The target is an XRE family transcriptional regulator from Variovorax: MATLLSPTAHTMRQRFGEWLKTRREDAGVTQLEMSKILGHSYVSMVSQVERGRSLIPPPDLRAWAEAINVKPKEFALQYLYWCHPEASAMLTGVDPFEAEGLEPNPKGAAANPGGHSAAAKKAKKK

The starting design is a 94-residue minibinder: SRSVKELLEDFLESEGVEVRGKGYTLDQLVEKFQDLEEDDGVEVSMERIDAEQRVVQALNDGDVARAIAALRDYASTFNAPTARKLLEHLERNQ

Co-folded model of the target and the binder:
């Protein structure tokens, strides 16, 4: 079953995919090799995640990080930042949508004035 | 008969992707084919991933006949215009 992604969610997933592809290529691992390491011949799954059209199943995150020699904490932080930006903002105080110049809810997003305020606590992200 | 690698190089060149003489391996050429697939903004179902995986596996195994069969199933089930073009290319050059 196919689900239409919001343009903003799709963009964020694509940027995760670009990061993932760069780290995989830096490790010298092809998509085919990565799929074999993950215990499944799912080179199409790696491709779809890198293109922003699918998400890594949460139970598999550590295995994907290890397949491309990325520290699990670094991998998890990137995954949250791009794929779950609201949760990332709660943990770090940096709003990924604001940092990337993207509109989180283009159809009338309401500010959440009682919630986490990035403007009052904004810090430069490394 | 011509290898999957040669056929895929010819296909990619015909689609404007410069690959000849670059030293790409077969799995890298398959990755470039997948990069050509259009992104229609729709999250990919597991059924589509599985169907595409059969295509990719056949291509990576160098098995033209299995690749044609897998492409037929994939392109008949999903809106996959690039895969349909590859199917026609392989059928024409089989």
């Amino acid at each position: 079953m196919a689900t239409l992604l919001s343009p903003t969610a799709h963009t964020m997933r694509q940027r995760f995919g670009e990061w993932l592809k760069t780290r995989r290529e830096d490790a010298g691992v092809t998509q085919l090799e990565m799929s074999k390491i993950l215990g499944h011949s799912y080179v199409s799954m790696v491709s779809q995640v890198e293109r922003g059209r699918s998400l890594i199943p949460p139970p598999d995150l550590r295995a994907w990080a290890e397949a491309i020699n990325v520290k699990p904490k670094e991998f998890a932080l990137q995954y949250l930042y791009w794929c779950h930006p609201e949760a990332s903002a709660m943990l770090t105080g940096v709003d990924p949508f604001e940092a990337e110049g993207l509109e989180p809810n283009p159809k009338g997003a309401a500010a959440n004035p009682g919630g986490h305020s990035a403007a009052a606590k904004k810090a430069k992200k490394k | 008969s011509r290898s999957v690698k040669e056929l895929l190089e010819d296909f990619l060149e015909s689609e404007g992707v410069e690959v000849r003489g670059k030293g790409y391996t077969l799995d890298q050429l398959v990755e470039k084919f997948q990069d050509l697939e259009e992104d229609d903004g729709v999250e990919v179902s597991m059924e589509r991933i599985d169907a595409e995986q059969r295509v990719v596996q056949a291509l990576n195994d160098g098995d033209v006949a299995r690749a044609i069969a897998a492409l037929r199933d994939y392109a008949s089930t999903f809106n996959a215009p690039t895969a349909r073009k590859l199917l026609e290319h392989l059928e024409r050059n089989q």

The site includes the target's N-terminal segment (A2 to L5), basic residues R13, K21, R24, R51 and R53, and a helical surface from V43 to Q48. The binder meets it with helices 2 and 3 and the acidic loop between them.

Every structure and binding outcome here comes from computation, not experiment. Each design is compared with the working design, the best so far, and its changes carry forward only where stated.

## Design 1

Q: Binder loop residue V42 rests against target A2. Does V42G bring stronger predicted binding?

A: No, predicted binding weakens. The complex cannot be modelled reliably. Glycine probably gives up a useful nonpolar contact and makes the loop floppier.

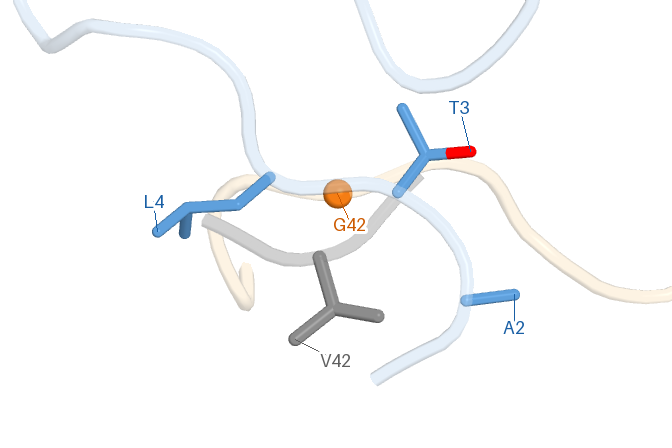
V42G is shown near target A2, T3 and L4, with the old side chain gray, the new residue orange and target residues blue. Dashes in these pictures mark polar contacts in a single prediction; the discussion ignores those that don't recur across predictions.

## Design 2

Q: Binder E31, in helix 2, forms salt bridges with target K21 and R24, touches Q31 and lies near acidic E25 and E50. How does E31L affect predicted affinity?

A: Predicted affinity falls, and no dependable bound arrangement emerges. Leucine cannot form the salt bridges, which seem to outweigh any repulsion from the nearby acids.

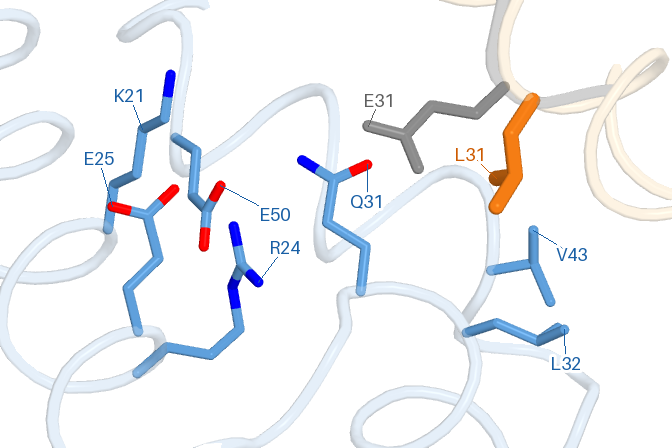
E31L is shown among target K21, R24, E25, Q31 and E50.

## Design 3

Q: Binder V42 contacts only A2 of the target. What effect does V42Y have on modelled affinity?

A: Modelled affinity increases, and V42Y joins the working design. The tyrosine lies against target A2, T3 and L4, although binder Q53 loses contact with target S41. The larger ring probably helps by covering more of the N-terminal segment.

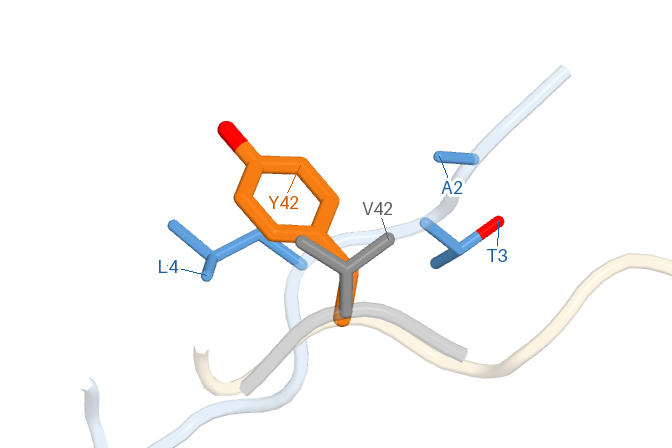
V42Y is shown beside target A2, T3 and L4.

## Design 4

Q: Binder loop residue D40 grazes target L4 and R53, while M46 in helix 3 grazes target M45. Do D40V and M46G together make a better or worse predicted binder?

A: A far worse one is predicted, with no clear placement on the target. Losing an acid near R53 or destabilizing the helix with glycine could be responsible, but the effects cannot be separated.

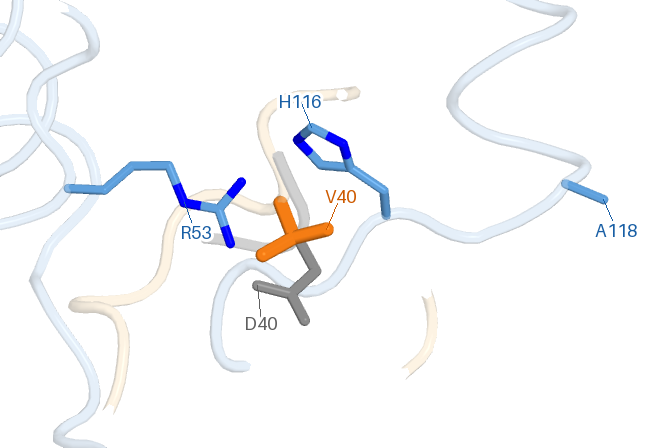
D40V is shown with target R53, H116 and A118.

## Design 5

Q: Binder R48, in helix 3, sits near the similarly charged target R53. After R48E, does predicted binding go down?

A: No, it is predicted to stay about level. E48 forms a salt bridge with R53, and binder Q53 gains contacts with target S41 and the H40 backbone. These attractive contacts do not explain the lack of improvement.

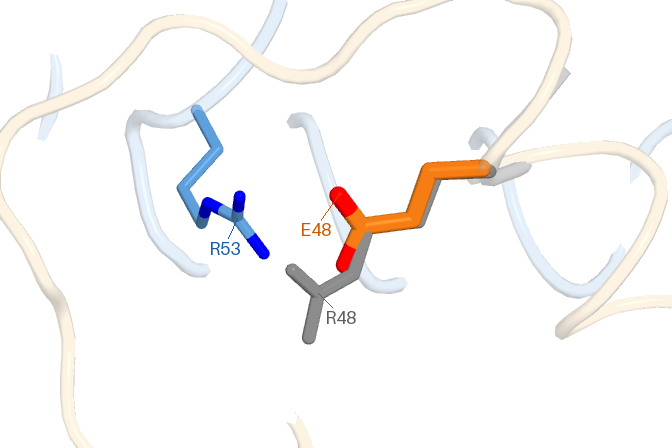
R48E is shown next to target R53.

## Design 6

Q: Binder loop residue E37 forms a salt bridge with target R51. Does E37R strengthen predicted binding?

A: No, predicted binding weakens greatly, leaving no trustworthy model of the complex. An arginine facing this basic patch is probably repelled.

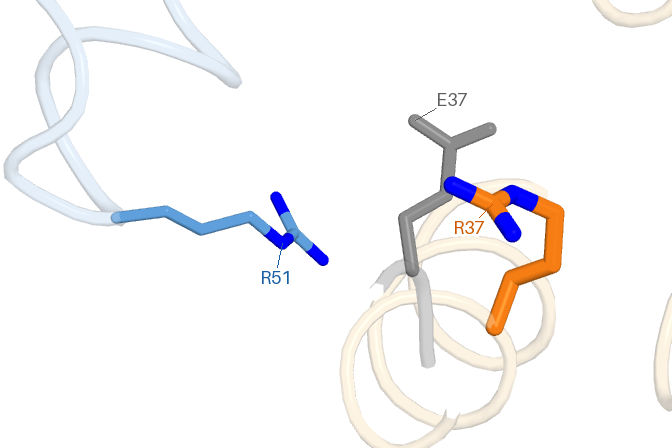
E37R is shown next to target R51.

## Design 7

Q: Binder loop residue E38 makes only light contact with target R53. What happens to predicted affinity with E38K?

A: Predicted affinity falls steeply, and the binder's placement becomes uncertain. Charges act at a distance, so even a lightly touching acid may help attract a basic surface that lysine would repel.

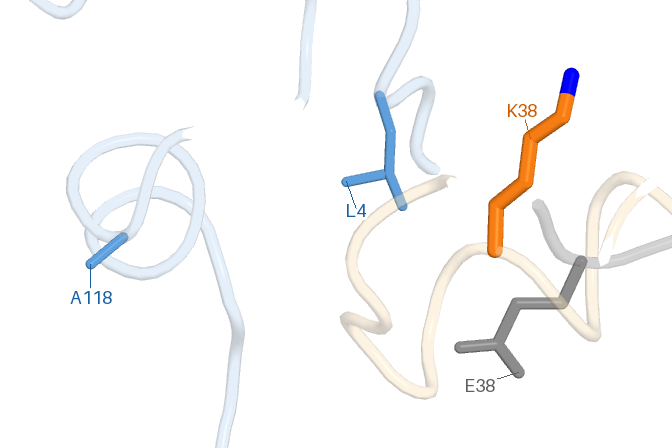
E38K is shown with target L4 and A118.

## Design 8

Q: Binder loop residue D39 hydrogen-bonds to target H10 and Q14 and lies against R53, while V56 in helix 3 touches target V43. How do D39E and V56I together affect modelled affinity?

A: Modelled affinity decreases sharply, with no reliable bound structure. Each change adds just one carbon. The longer glutamate may misalign the hydrogen bonds, though crowding by isoleucine cannot be excluded.

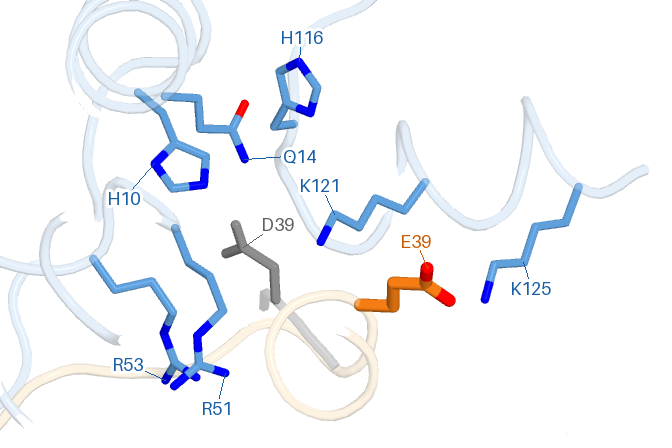
D39E is shown among target H10, Q14, R51 and R53.

## Design 9

Q: Binder E38 skims target R53, and binder D39 bonds to target H10 and Q14. Is the binder expected to be better or worse with E38W and D39E?

A: It is expected to be much worse, and no convincing complex forms. D39E is common to two large losses, suggesting that aspartate's length matters. It is never tested alone, however, and tryptophan adds bulk while removing a charge.

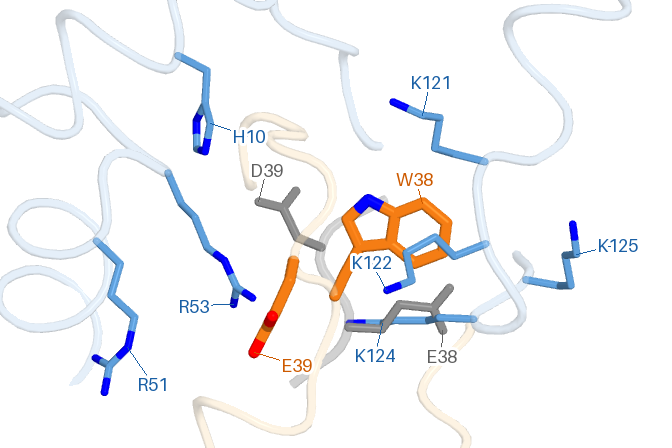
E38W and D39E are shown near target H10, R51 and R53.

## Design 10

Q: Binder Q57, in helix 3, just brushes target V43. Does predicted binding drop after Q57A?

A: No, predicted binding stays about level. Alanine makes no lasting target contact, and binder Q53 regains its contact with target S41. The glutamine at 57 apparently contributes little.

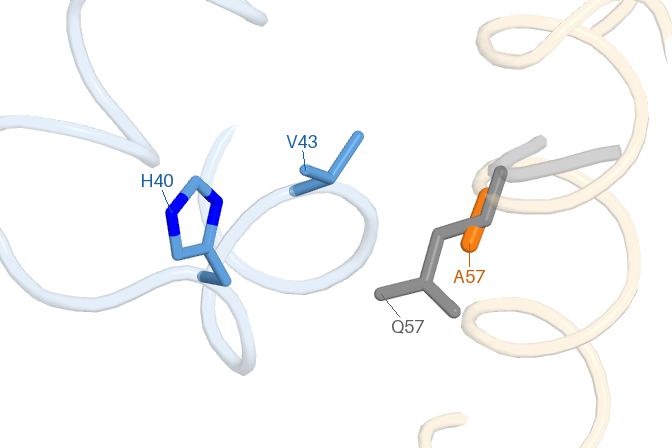
Q57A is shown with target H40 and V43.

## Design 11

Q: Binder loop residue E43 pairs its backbone with target T3 and forms a salt bridge with R13, while binder R48 lies near target R53. Do E43Q and R48L bring stronger predicted binding?

A: No, predicted binding is far weaker, and the bound geometry is unresolved. Since position 48 tolerates glutamate, losing the R13 bridge is the likelier cause, although leucine may carry its own cost.

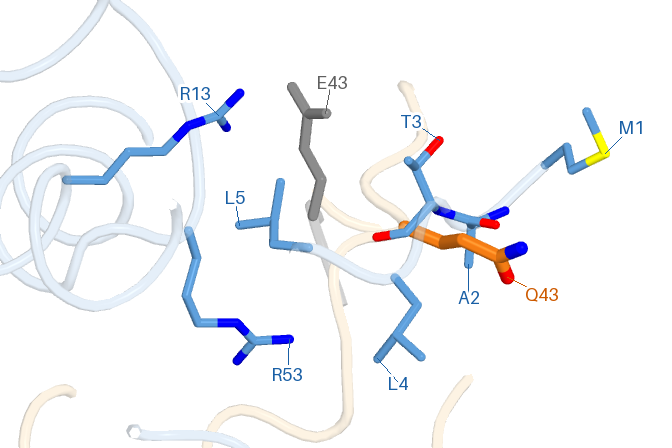
E43Q is shown among target T3, L5, R13 and R53.

## Design 12

Q: Binder V56, in helix 3, sits against target V43. How does predicted affinity respond to V56P?

A: Predicted affinity rises, and V56P is kept. Proline touches the same V43, so the contacts do not explain the gain. Proline usually disrupts helices, but its compact ring may suit the local shape here.

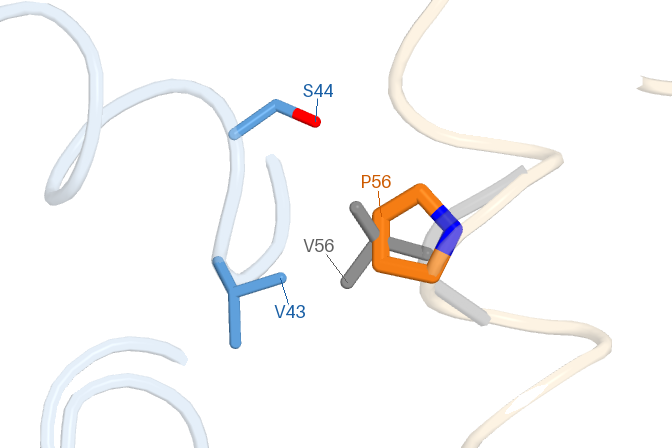
V56P is shown beside target V43 and S44.

## Design 13

Q: In binder helix 3, D50 has no persistent target contact, and Q53 has a backbone hydrogen bond with target S44. What do D50A and Q53D do to modelled affinity?

A: Modelled affinity increases greatly, and both changes enter the working design. A50 and D53 both lie against target Y42, and D53 hydrogen-bonds to target S44 and the backbone of V43 and S44. Among other shifts, binder Q34 gains a hydrogen bond to target S44, and binder D39 a salt bridge with target R53.

Aspartate probably caps the start of the target helix, where free backbone NH groups welcome a negative charge, while alanine may suit the aromatic ring. Neither change can take sole credit.

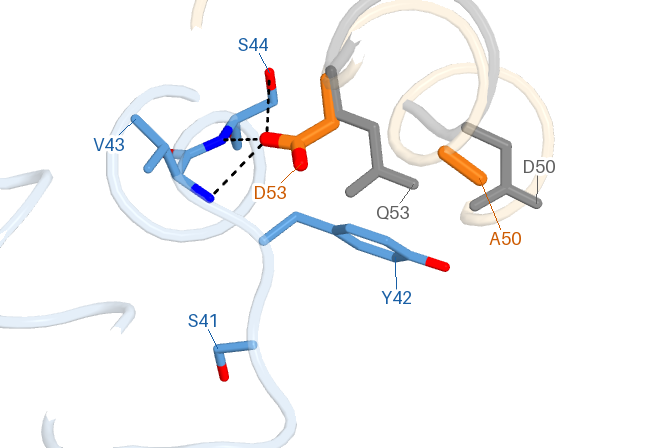
D50A and Q53D are shown with target S41, Y42, V43 and S44.

## Design 14

Q: Binder A80 lies in a later loop, without stable target contact. Does A80V make a better or worse predicted binder?

A: A better one is predicted, and A80V is kept. Valine has no stable target contact either. Elsewhere, binder E52 gains a salt bridge and Q34 a backbone hydrogen bond with target R51, while binder E37 loses its bonds to target Q48 and R51. The benefit is presumably indirect, perhaps through the binder's own packing.

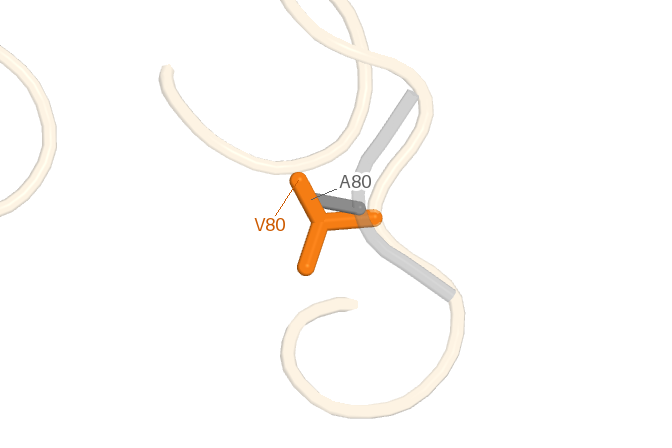
A80V is shown with no target residue close enough to draw.

## Design 15

Q: Binder Q57 still only brushes target V43. After Q57L, does predicted binding go down?

A: Yes, predicted binding drops sharply, and the binder finds no settled position. With alanine tolerated, losing glutamine is an unlikely cause. Leucine's branched, nonpolar bulk may interfere, but the contacts leave this unexplained.

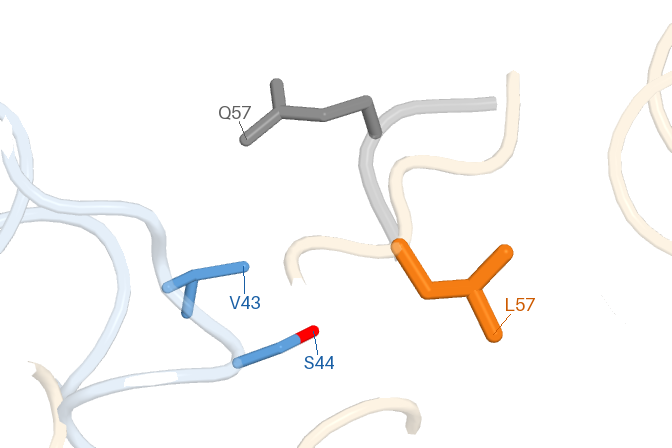
Q57L is shown near target V43 and S44.

## Design 16

Q: Binder E52, in helix 3, touches target S44, hydrogen-bonds to Q48 and forms a salt bridge with R51. Does E52P strengthen predicted binding?

A: No, predicted binding weakens greatly, with no credible complex. Proline cannot make those polar bonds and may distort the helix here, whereas at position 56 it preserves a simple nonpolar contact.

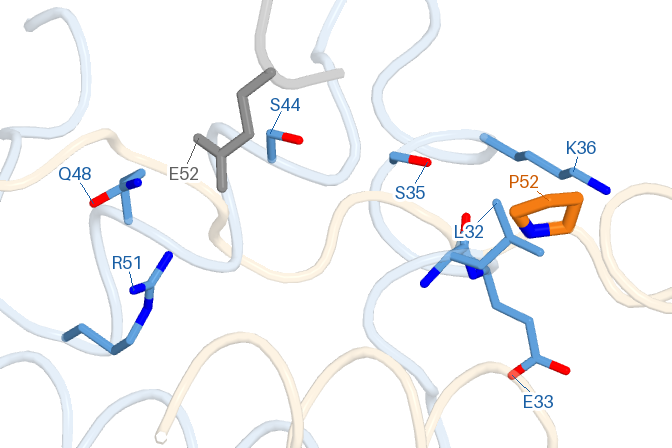
E52P is shown among target S44, Q48 and R51.

## Design 17

Q: Binder E52 engages target Q48 and R51, while binder D53 bonds to the backbone of target V43 and S44. How do E52D and D53N affect predicted affinity?

A: Predicted affinity falls steeply, and the new contacts cannot be established. The shorter acid may not reach its partners, and neutral asparagine may cap the helix less well. Either or both could be responsible.

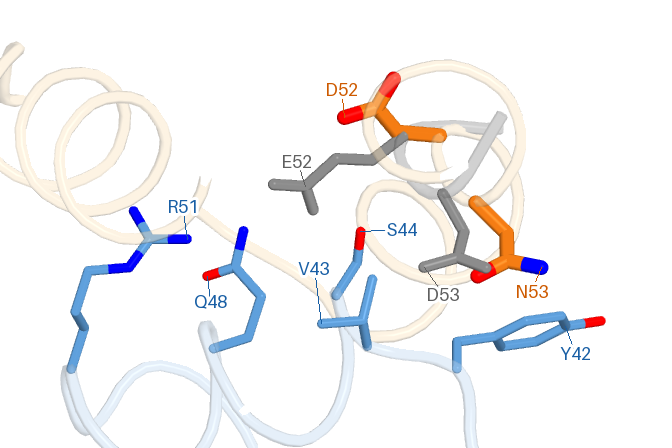
E52D and D53N are shown with target Y42, V43, S44, Q48 and R51.

## What the predictions favor

The best design carries V42Y, D50A, Q53D, V56P and A80V, and is predicted to bind far better than the start: SRSVKELLEDFLESEGVEVRGKGYTLDQLVEKFQDLEEDDGYEVSMERIAAEDRVPQALNDGDVARAIAALRDYASTFNVPTARKLLEHLERNQ

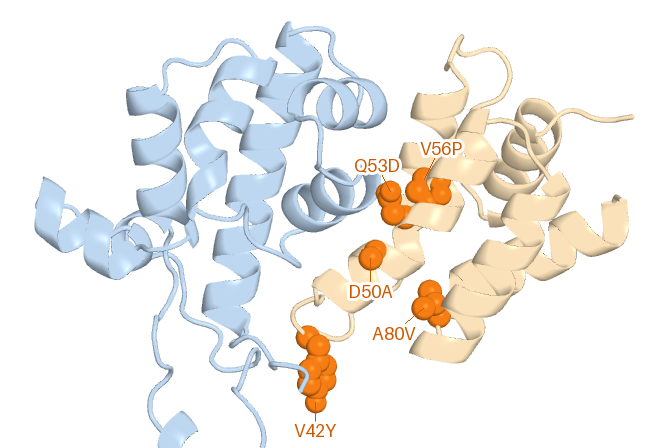
The final complex is shown with the target pale blue, the binder pale orange and changed side chains as orange spheres.

The predictions favor acids facing the target's basic residues: binder E31 against K21 and R24, and an acidic loop near R51 and R53. Paired changes tentatively support keeping binder D39 and E43 exactly as they are. At binder position 42, a large aromatic side chain suits the target's N-terminal segment.

In binder helix 3, they favor a long acid at 52, alanine at 50 together with aspartate at 53 beside target Y42 to S44, and proline at 56. Valine at 80 appears to help indirectly.

They disfavor positive charges at binder positions 37 and 38, glycine at 42, leucine at 31 or 57, and proline at 52. Even conservative changes to the hydrogen-bonding acids at 39, 52 and 53 appear risky.